User: A helix tryptophan, with a phenylalanine nearby, marks this site on a polyketide cyclase from a Paracoccaceae bacterium. How does my nanobody meet it?

Target: MCSDFTSIRQNYDRALVAELPGGRTAYSYDGIDEFWMGLRASFPNAKFEVHHTIGLDEKMLSPRSAIRWSLSGKHDGLGAFGKPTGADVYIMGISHAEFGPRGIRREFTVFDEVAIWKQILLHSGEV

Starting nanobody: QVQLVESGGGLVRPGGSLRLSCAASGSPLLPFNLGWYRQAPGKQRELVARITVNGNTNYADSVKGRFTISRDNAKNAVYLQMNSLKPEDTAVYYCNAELVLRLRATYWGQGTQVTVSS

Computed backbone of the complex, before any changes:
Amino acid sequence: MCSDFTSIRQNYDRALVAELPGGRTAYSYDGIDEFWMGLRASFPNAKFEVHHTIGLDEKMLSPRSAIRWSLSGKHDGLGAFGKPTGADVYIMGISHAEFGPRGIRREFTVFDEVAIWKQILLHSGEV
Amino acid sequence: QVQLVESGGGLVRPGGSLRLSCAASGSPLLPFNLGWYRQAPGKQRELVARITVNGNTNYADSVKGRFTISRDNAKNAVYLQMNSLKPEDTAVYYCNAELVLRLRATYWGQGTQVTVSS
Repeated sequence: MCSDFTSIRQNYDRALVAELPGGRTAYSYDGIDEFWMGLRASFPNAKFEVHHTIGLDEKMLSPRSAIRWSLSGKHDGLGAFGKPTGADVYIMGISHAEFGPRGIRREFTVFDEVAIWKQILLHSGEV
Repeated sequence: QVQLVESGGGLVRPGGSLRLSCAASGSPLLPFNLGWYRQAPGKQRELVARITVNGNTNYADSVKGRFTISRDNAKNAVYLQMNSLKPEDTAVYYCNAELVLRLRATYWGQGTQVTVSS
């Protein structure tokens, strides 16, 4: 019987806590997955790019890493940001992870959801 | 931007050994699961070995007991020790890095040729 070692769920500790944009907290991989699926549904063809990564692996402390990333493309799907408008959107974010012996134990992600709506509404015309 | 550069490939006789290295620049490897894939002419690229952020390893059945993957975060590198090489191991070997976060990114090296022949 073979295990699926490629599942992204396996990167996460089952007891994870994730802080997400808008003051949301997820206590499971399903919560993280649902959040990101909602975003990607609005921007299904957008390009995800990692711009910078830092890491810290100190003796006696959990390893930690952070990335600065972007998601850029068109608002061309139906998701967390409503009906597609064709707006060009640029999202800049930072995600931080703390690693325990069973995978990612804590995750923190920030990006400006209001800025996404601003870009969409400006494309839709004078408001 | 993560850049991956493989080295250590070459020509070797059956039963011989090689050590592949993959050096990363532009990013620490810490938040990445790392792997080696290979592609022989006329075949699809296949997983050879994988090592997670936590050091857990997984191997293709065809290489178990002969190949060992390791990572060195201080040197920002991943390695593949290949022992008891067979002609069937002839391929281009590619280094791979996958960001472990749900919003995933994947990076590939350019590849290094390994040829096992008499």

Expert: The binder's CDR3 loop reaches that pair, target Trp36 and Phe48, while CDR1 lies along the strands bearing target Thr53 and Ser65, and CDR2 meets target Phe99. All structures and binding effects here are computed predictions, not laboratory measurements.

User: With that nanobody as the parent sequence, what happens to binding with Pro31Leu?

Expert: Predicted binding gets weaker. In CDR1, proline rests against target Thr53 and Ser65; leucine keeps Ser65 but trades Thr53 for Ala66 and Phe99. Binder Ser27 also loses its hydrogen bond to target Thr53, so a loosened hold on that strand may be the cost.

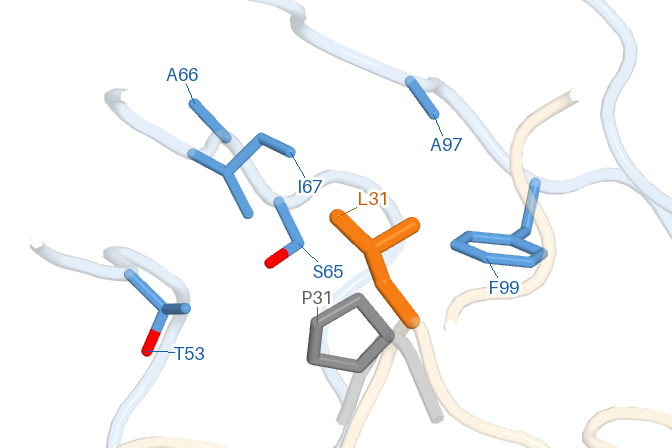
Pro31Leu, with the old side chain gray, the new one orange, and target residues including Thr53, Ser65 and Phe99 blue. Dashes in these pictures mark polar contacts in a single prediction; a bond that most other predictions lack is treated as absent in the text.

User: Does Pro31Gln help or hurt?

Expert: It hurts badly in the prediction, leaving no reliable binding arrangement. A flexible, polar amide may sit poorly where proline meets the target strands.

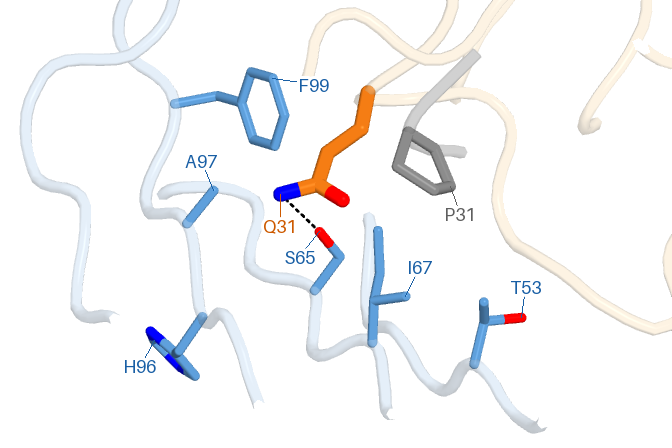
Pro31Gln near target Thr53, Ser65 and Phe99.

User: Is binding diminished in the Arg102Thr mutant?

Expert: No, it is predicted to be about the same. This CDR3 arginine forms a salt bridge with target Asp33 and hydrogen bonds with Tyr12 and Tyr29. Threonine instead lies against target Trp36, Phe48 and Trp69, which may offset those losses.

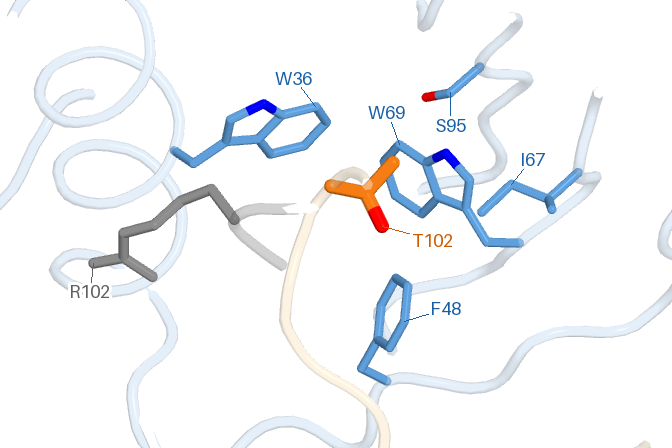
Arg102Thr, with the old binder laid onto the new pose, near target Trp36, Phe48 and Trp69.

User: Compared with the parent sequence, does Arg104His improve binding?

Expert: No, modelled binding is on a par. Either CDR3 side chain contacts target Ile8, suggesting that arginine's charge matters little here.

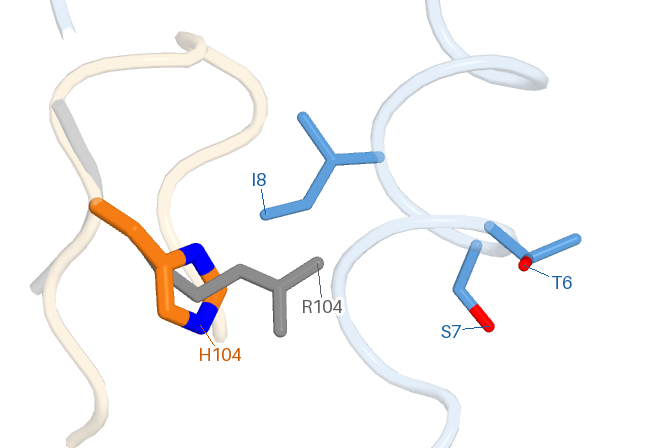
Arg104His beside target Thr6, Ser7 and Ile8.

User: What happens if we go with Leu30Glu, Arg102Glu and Leu103Gln?

Expert: Predicted binding gets much weaker, and the binder cannot be placed with confidence. In the parent sequence, Leu30 contacts target Gly55, Pro63 and Ser65, and Leu103 meets target Trp36, Phe48 and Trp69. Polar replacements could spoil that packing, and Glu102 could repel target Asp33, but their effects cannot be separated.

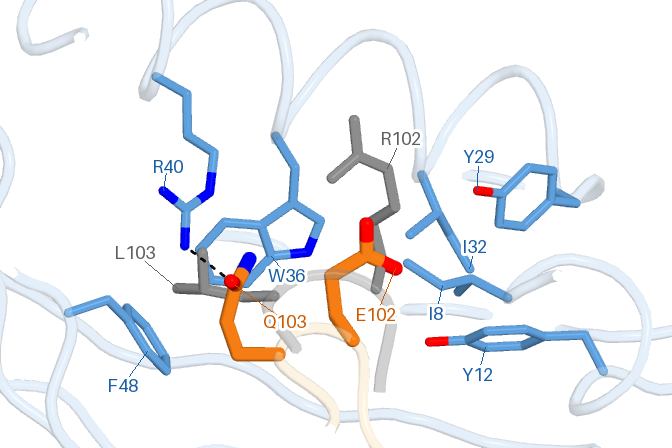
Arg102Glu and Leu103Gln near target Tyr29, Trp36 and Phe48.

User: Does combining Asn58Arg, Leu99Ser and Leu101Thr help or hurt?

Expert: It hurts computed binding severely, and no dependable pose emerges. Both CDR3 leucines originally touch target Ile67, whereas Asn58 in CDR2 has no steady partner. Lost hydrophobic contact is a plausible cause, though no replacement is isolated.

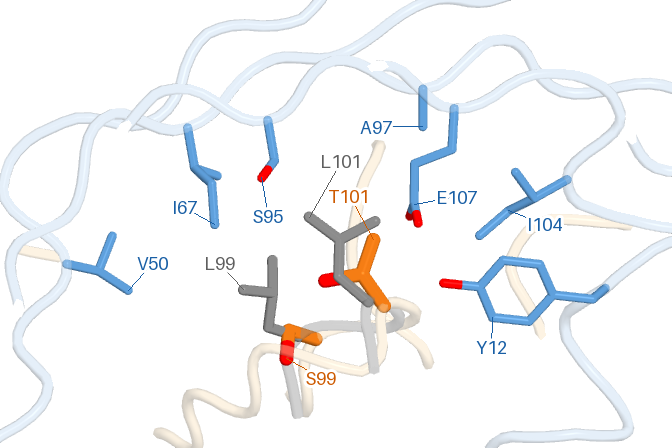
Leu99Ser and Leu101Thr near target Val50, Ile67 and Ser95.

User: Is binding diminished with Arg102Gly?

Expert: No, it is predicted to be enhanced, and this mutant becomes the parent sequence. Arginine's salt bridge and hydrogen bonds disappear, and glycine only grazes target Trp36, Phe48, Ile67 and Ser95. Binder Leu101, however, gains target Ser65 and Ala97. Less bulk or a freer backbone may let the loop settle better.

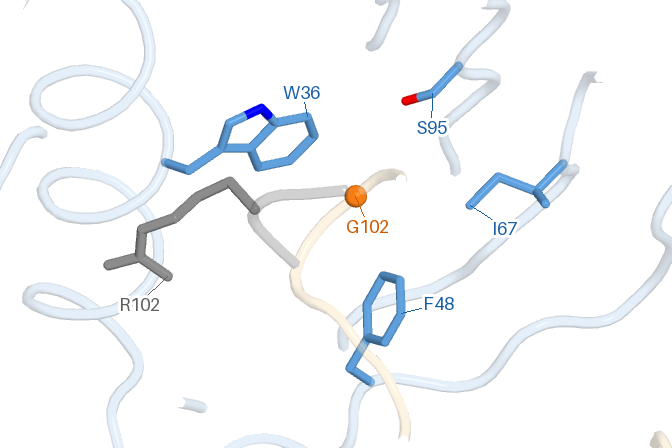
Arg102Gly, with the old binder laid onto the new pose, near target Trp36, Phe48 and Ile67.

User: Do Pro28Ile, Pro31Leu and Leu101Ile together improve on that parent sequence?

Expert: Yes, modelled binding improves, and all three carry forward. The pose shifts: Ile28 in CDR1 keeps proline's contacts with target Thr53 and Ile54, adding Gly55 and a backbone hydrogen bond to Thr53. Binder Leu31 again reaches target Ala66 and Phe99, while position 101 moves from target Ser65, Ile67 and Ala97 to Ser95 and Glu107. The gain belongs to the combination, even though Pro31Leu alone sets the starting nanobody back.

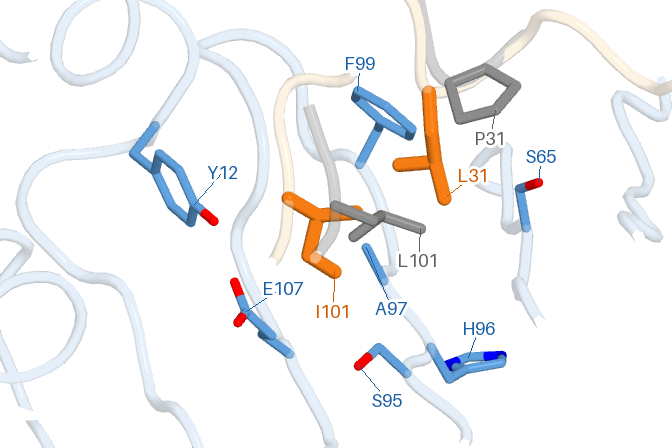
Leu101Ile and Pro31Leu near target Ser65, Ser95, Phe99 and Glu107.

User: What happens if we go back with Ile28Pro?

Expert: Predicted binding gets weaker, so isoleucine contributes in this background. Both residues touch target Thr53, Ile54 and Gly55 and make a backbone hydrogen bond to Thr53, so the contacts do not explain the difference.

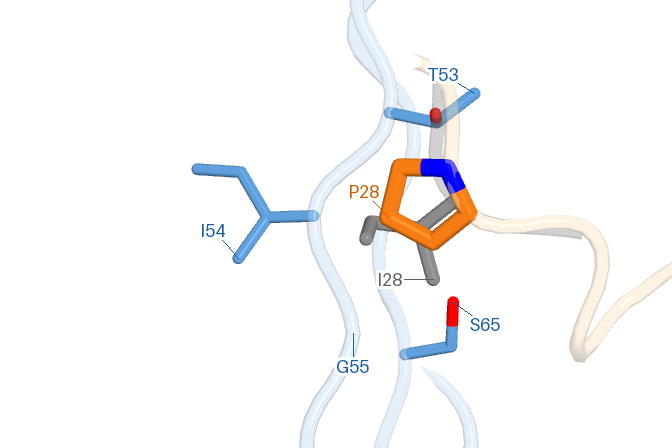
Ile28Pro beside target Thr53, Ile54 and Gly55.

User: Do Val53Met, Gly102Lys and Arg104His help or hurt?

Expert: They hurt greatly in the prediction. Met53 in CDR2 adds target Gly103 to valine's Asn11 and Phe99 contacts, Lys102 forms a salt bridge with target Asp33, and position 104 stays peripheral. Binder Ile28 loses target Ile54 and Gly55, and Leu30 loses target Asp57. Added bulk may unseat CDR1, though no single replacement can be blamed.

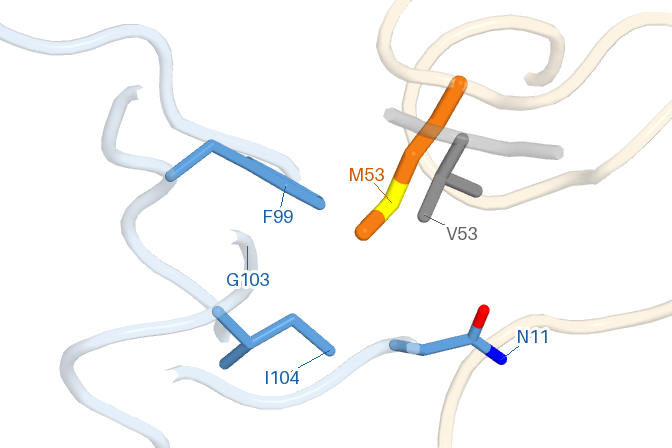
Val53Met near target Asn11, Phe99 and Gly103.

User: Is binding diminished in the Thr106Asp mutant?

Expert: No, it is expected to stay about level. Neither residue at this CDR3 position holds a steady target contact, which probably explains the tolerance. The parent sequence stays.

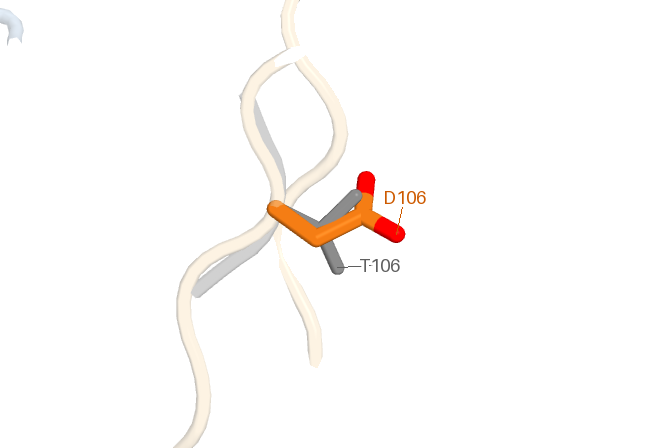
Thr106Asp, with no target residue close enough to draw.

User: Does Asn54Val improve on the parent sequence?

Expert: No, computed binding is on a par, and asparagine stays. Valine gives up this CDR2 residue's hydrogen bond to the backbone of target Gln10 and merely brushes Gln10, Asn11, Arg102 and Gly103 of the target. That bond appears dispensable.

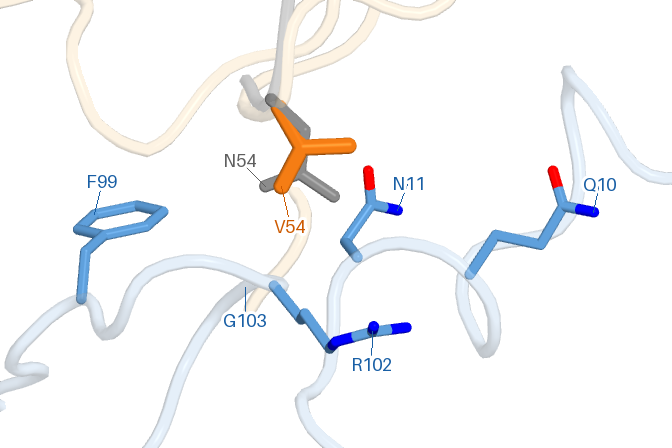
Asn54Val near target Gln10, Asn11 and Arg102.

User: What happens with Leu103Ile?

Expert: Predicted binding is roughly unchanged, so leucine stays. Isoleucine keeps target Trp36, Phe48 and Leu71 while exchanging Arg40 for Leu39. This hydrophobic patch seems to accept either shape.

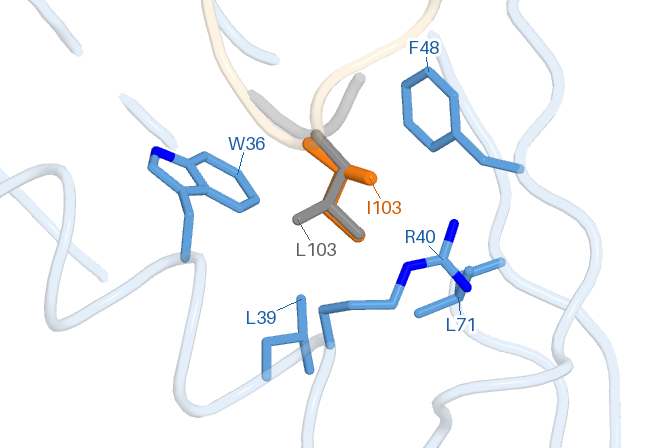
Leu103Ile among target Trp36, Leu39, Phe48 and Leu71.

User: Does combining Leu30Phe, Leu103Ile and Arg104Phe help or hurt?

Expert: It hurts modelled binding sharply. Phe30 leaves target Gly55 and picks up Arg64 and Phe99, Ile103 loses target Trp36, and Phe104 has no lasting contact. Since Leu103Ile alone is neutral, suspicion falls on the phenylalanines or on the combination.

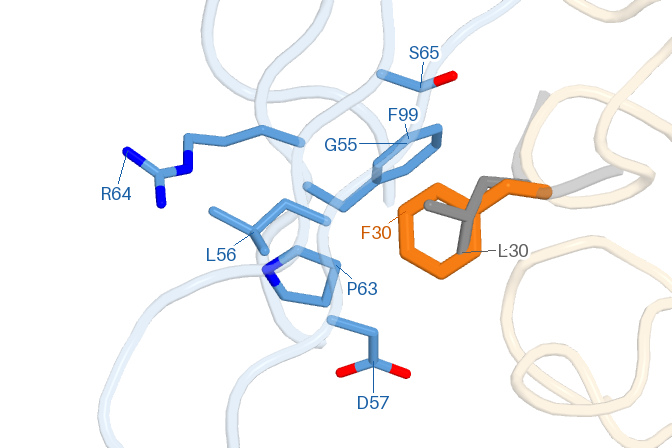
Leu30Phe near target Gly55, Asp57, Arg64 and Phe99.

User: Is binding diminished with Asn33Met?

Expert: No, predicted binding is enhanced, making this the new parent sequence. The CDR1 asparagine only skims target Asn11, whereas methionine lies against both Ser7 and Asn11. Binder Thr52 and Val53 also gain, respectively, a contact and a backbone hydrogen bond with target Asn11. The longer, nonpolar side chain probably fills space beside this helix.

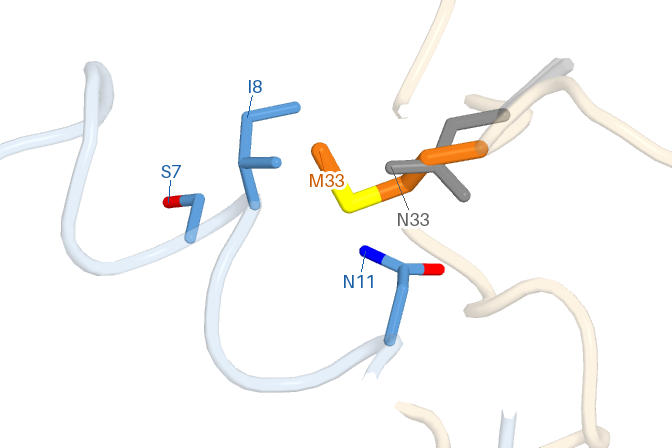
Asn33Met beside target Ser7, Ile8 and Asn11.

User: Does Leu99Arg improve on this parent sequence?

Expert: No, computed binding declines. Arginine keeps target Phe48 but swaps Ile67 for Val50, and binder Ile28 loses its backbone hydrogen bond to target Thr53. A long, charged side chain likely suits this nonpolar surface poorly.

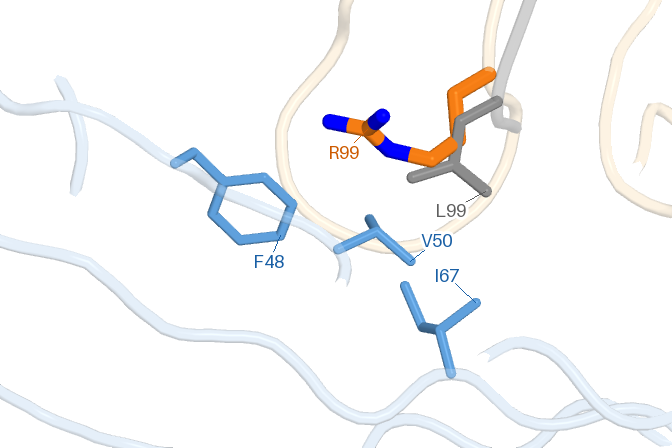
Leu99Arg near target Phe48, Val50 and Ile67.

User: What happens if we go with Leu30Val?

Expert: Binding is predicted to weaken. Leucine spans target Gly55, Asp57, Ser65 and Phe99, while valine scarcely reaches the last two. Binder Ile28 again loses its hydrogen bond to target Thr53. Valine seems too short for this spot.

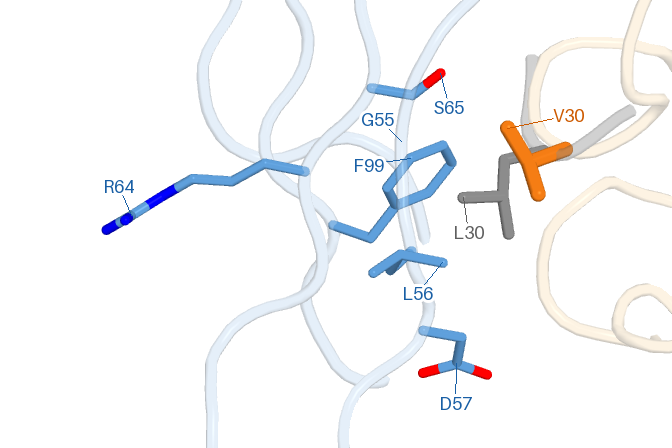
Leu30Val near target Gly55, Asp57, Ser65 and Phe99.

User: Which design comes out best overall?

Expert: The one carrying Pro28Ile, Pro31Leu, Asn33Met, Leu101Ile and Arg102Gly. It is predicted to bind far better than the start, with a confidently modelled interface.

Final nanobody: QVQLVESGGGLVRPGGSLRLSCAASGSILLLFMLGWYRQAPGKQRELVARITVNGNTNYADSVKGRFTISRDNAKNAVYLQMNSLKPEDTAVYYCNAELVIGLRATYWGQGTQVTVSS

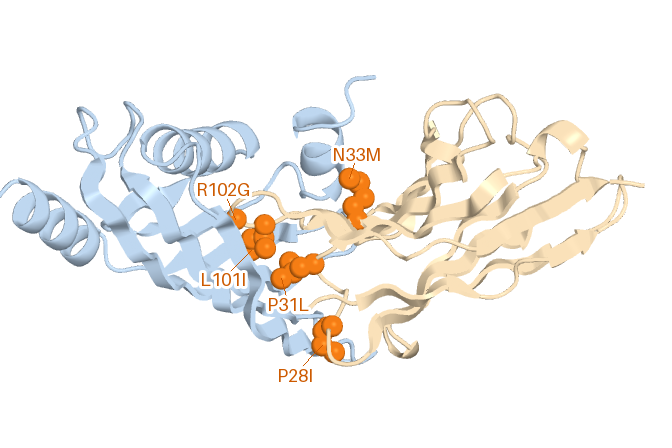
The final complex, with the target pale blue, the binder pale orange and side chains that differ from the start as orange spheres.

User: What does this target want from a binder?

Expert: The predictions favor well-fitted, mostly nonpolar side chains. In CDR1, that means isoleucine at 28 along target Thr53 and Ile54, leucine at 30 reaching from target Gly55 to Phe99, and methionine at 33 against target Ser7 and Asn11. In CDR3, it means leucine at 99 on target Phe48 and Ile67, glycine at 102, and leucine or isoleucine at 103 against target Trp36, Phe48 and Leu71.

Binder Leu31 and Ile101 are supported only as part of a combination, and Val53 links target Asn11 and Phe99. Binder positions 54, 104 and 106 each tolerate the single replacement tried.

The predictions disfavor glutamine at 31, valine at 30, arginine at 99 and a return to proline at 28. They also disfavor combinations that make the contacting leucines polar or add bulk at several interface positions, even when a new salt bridge appears.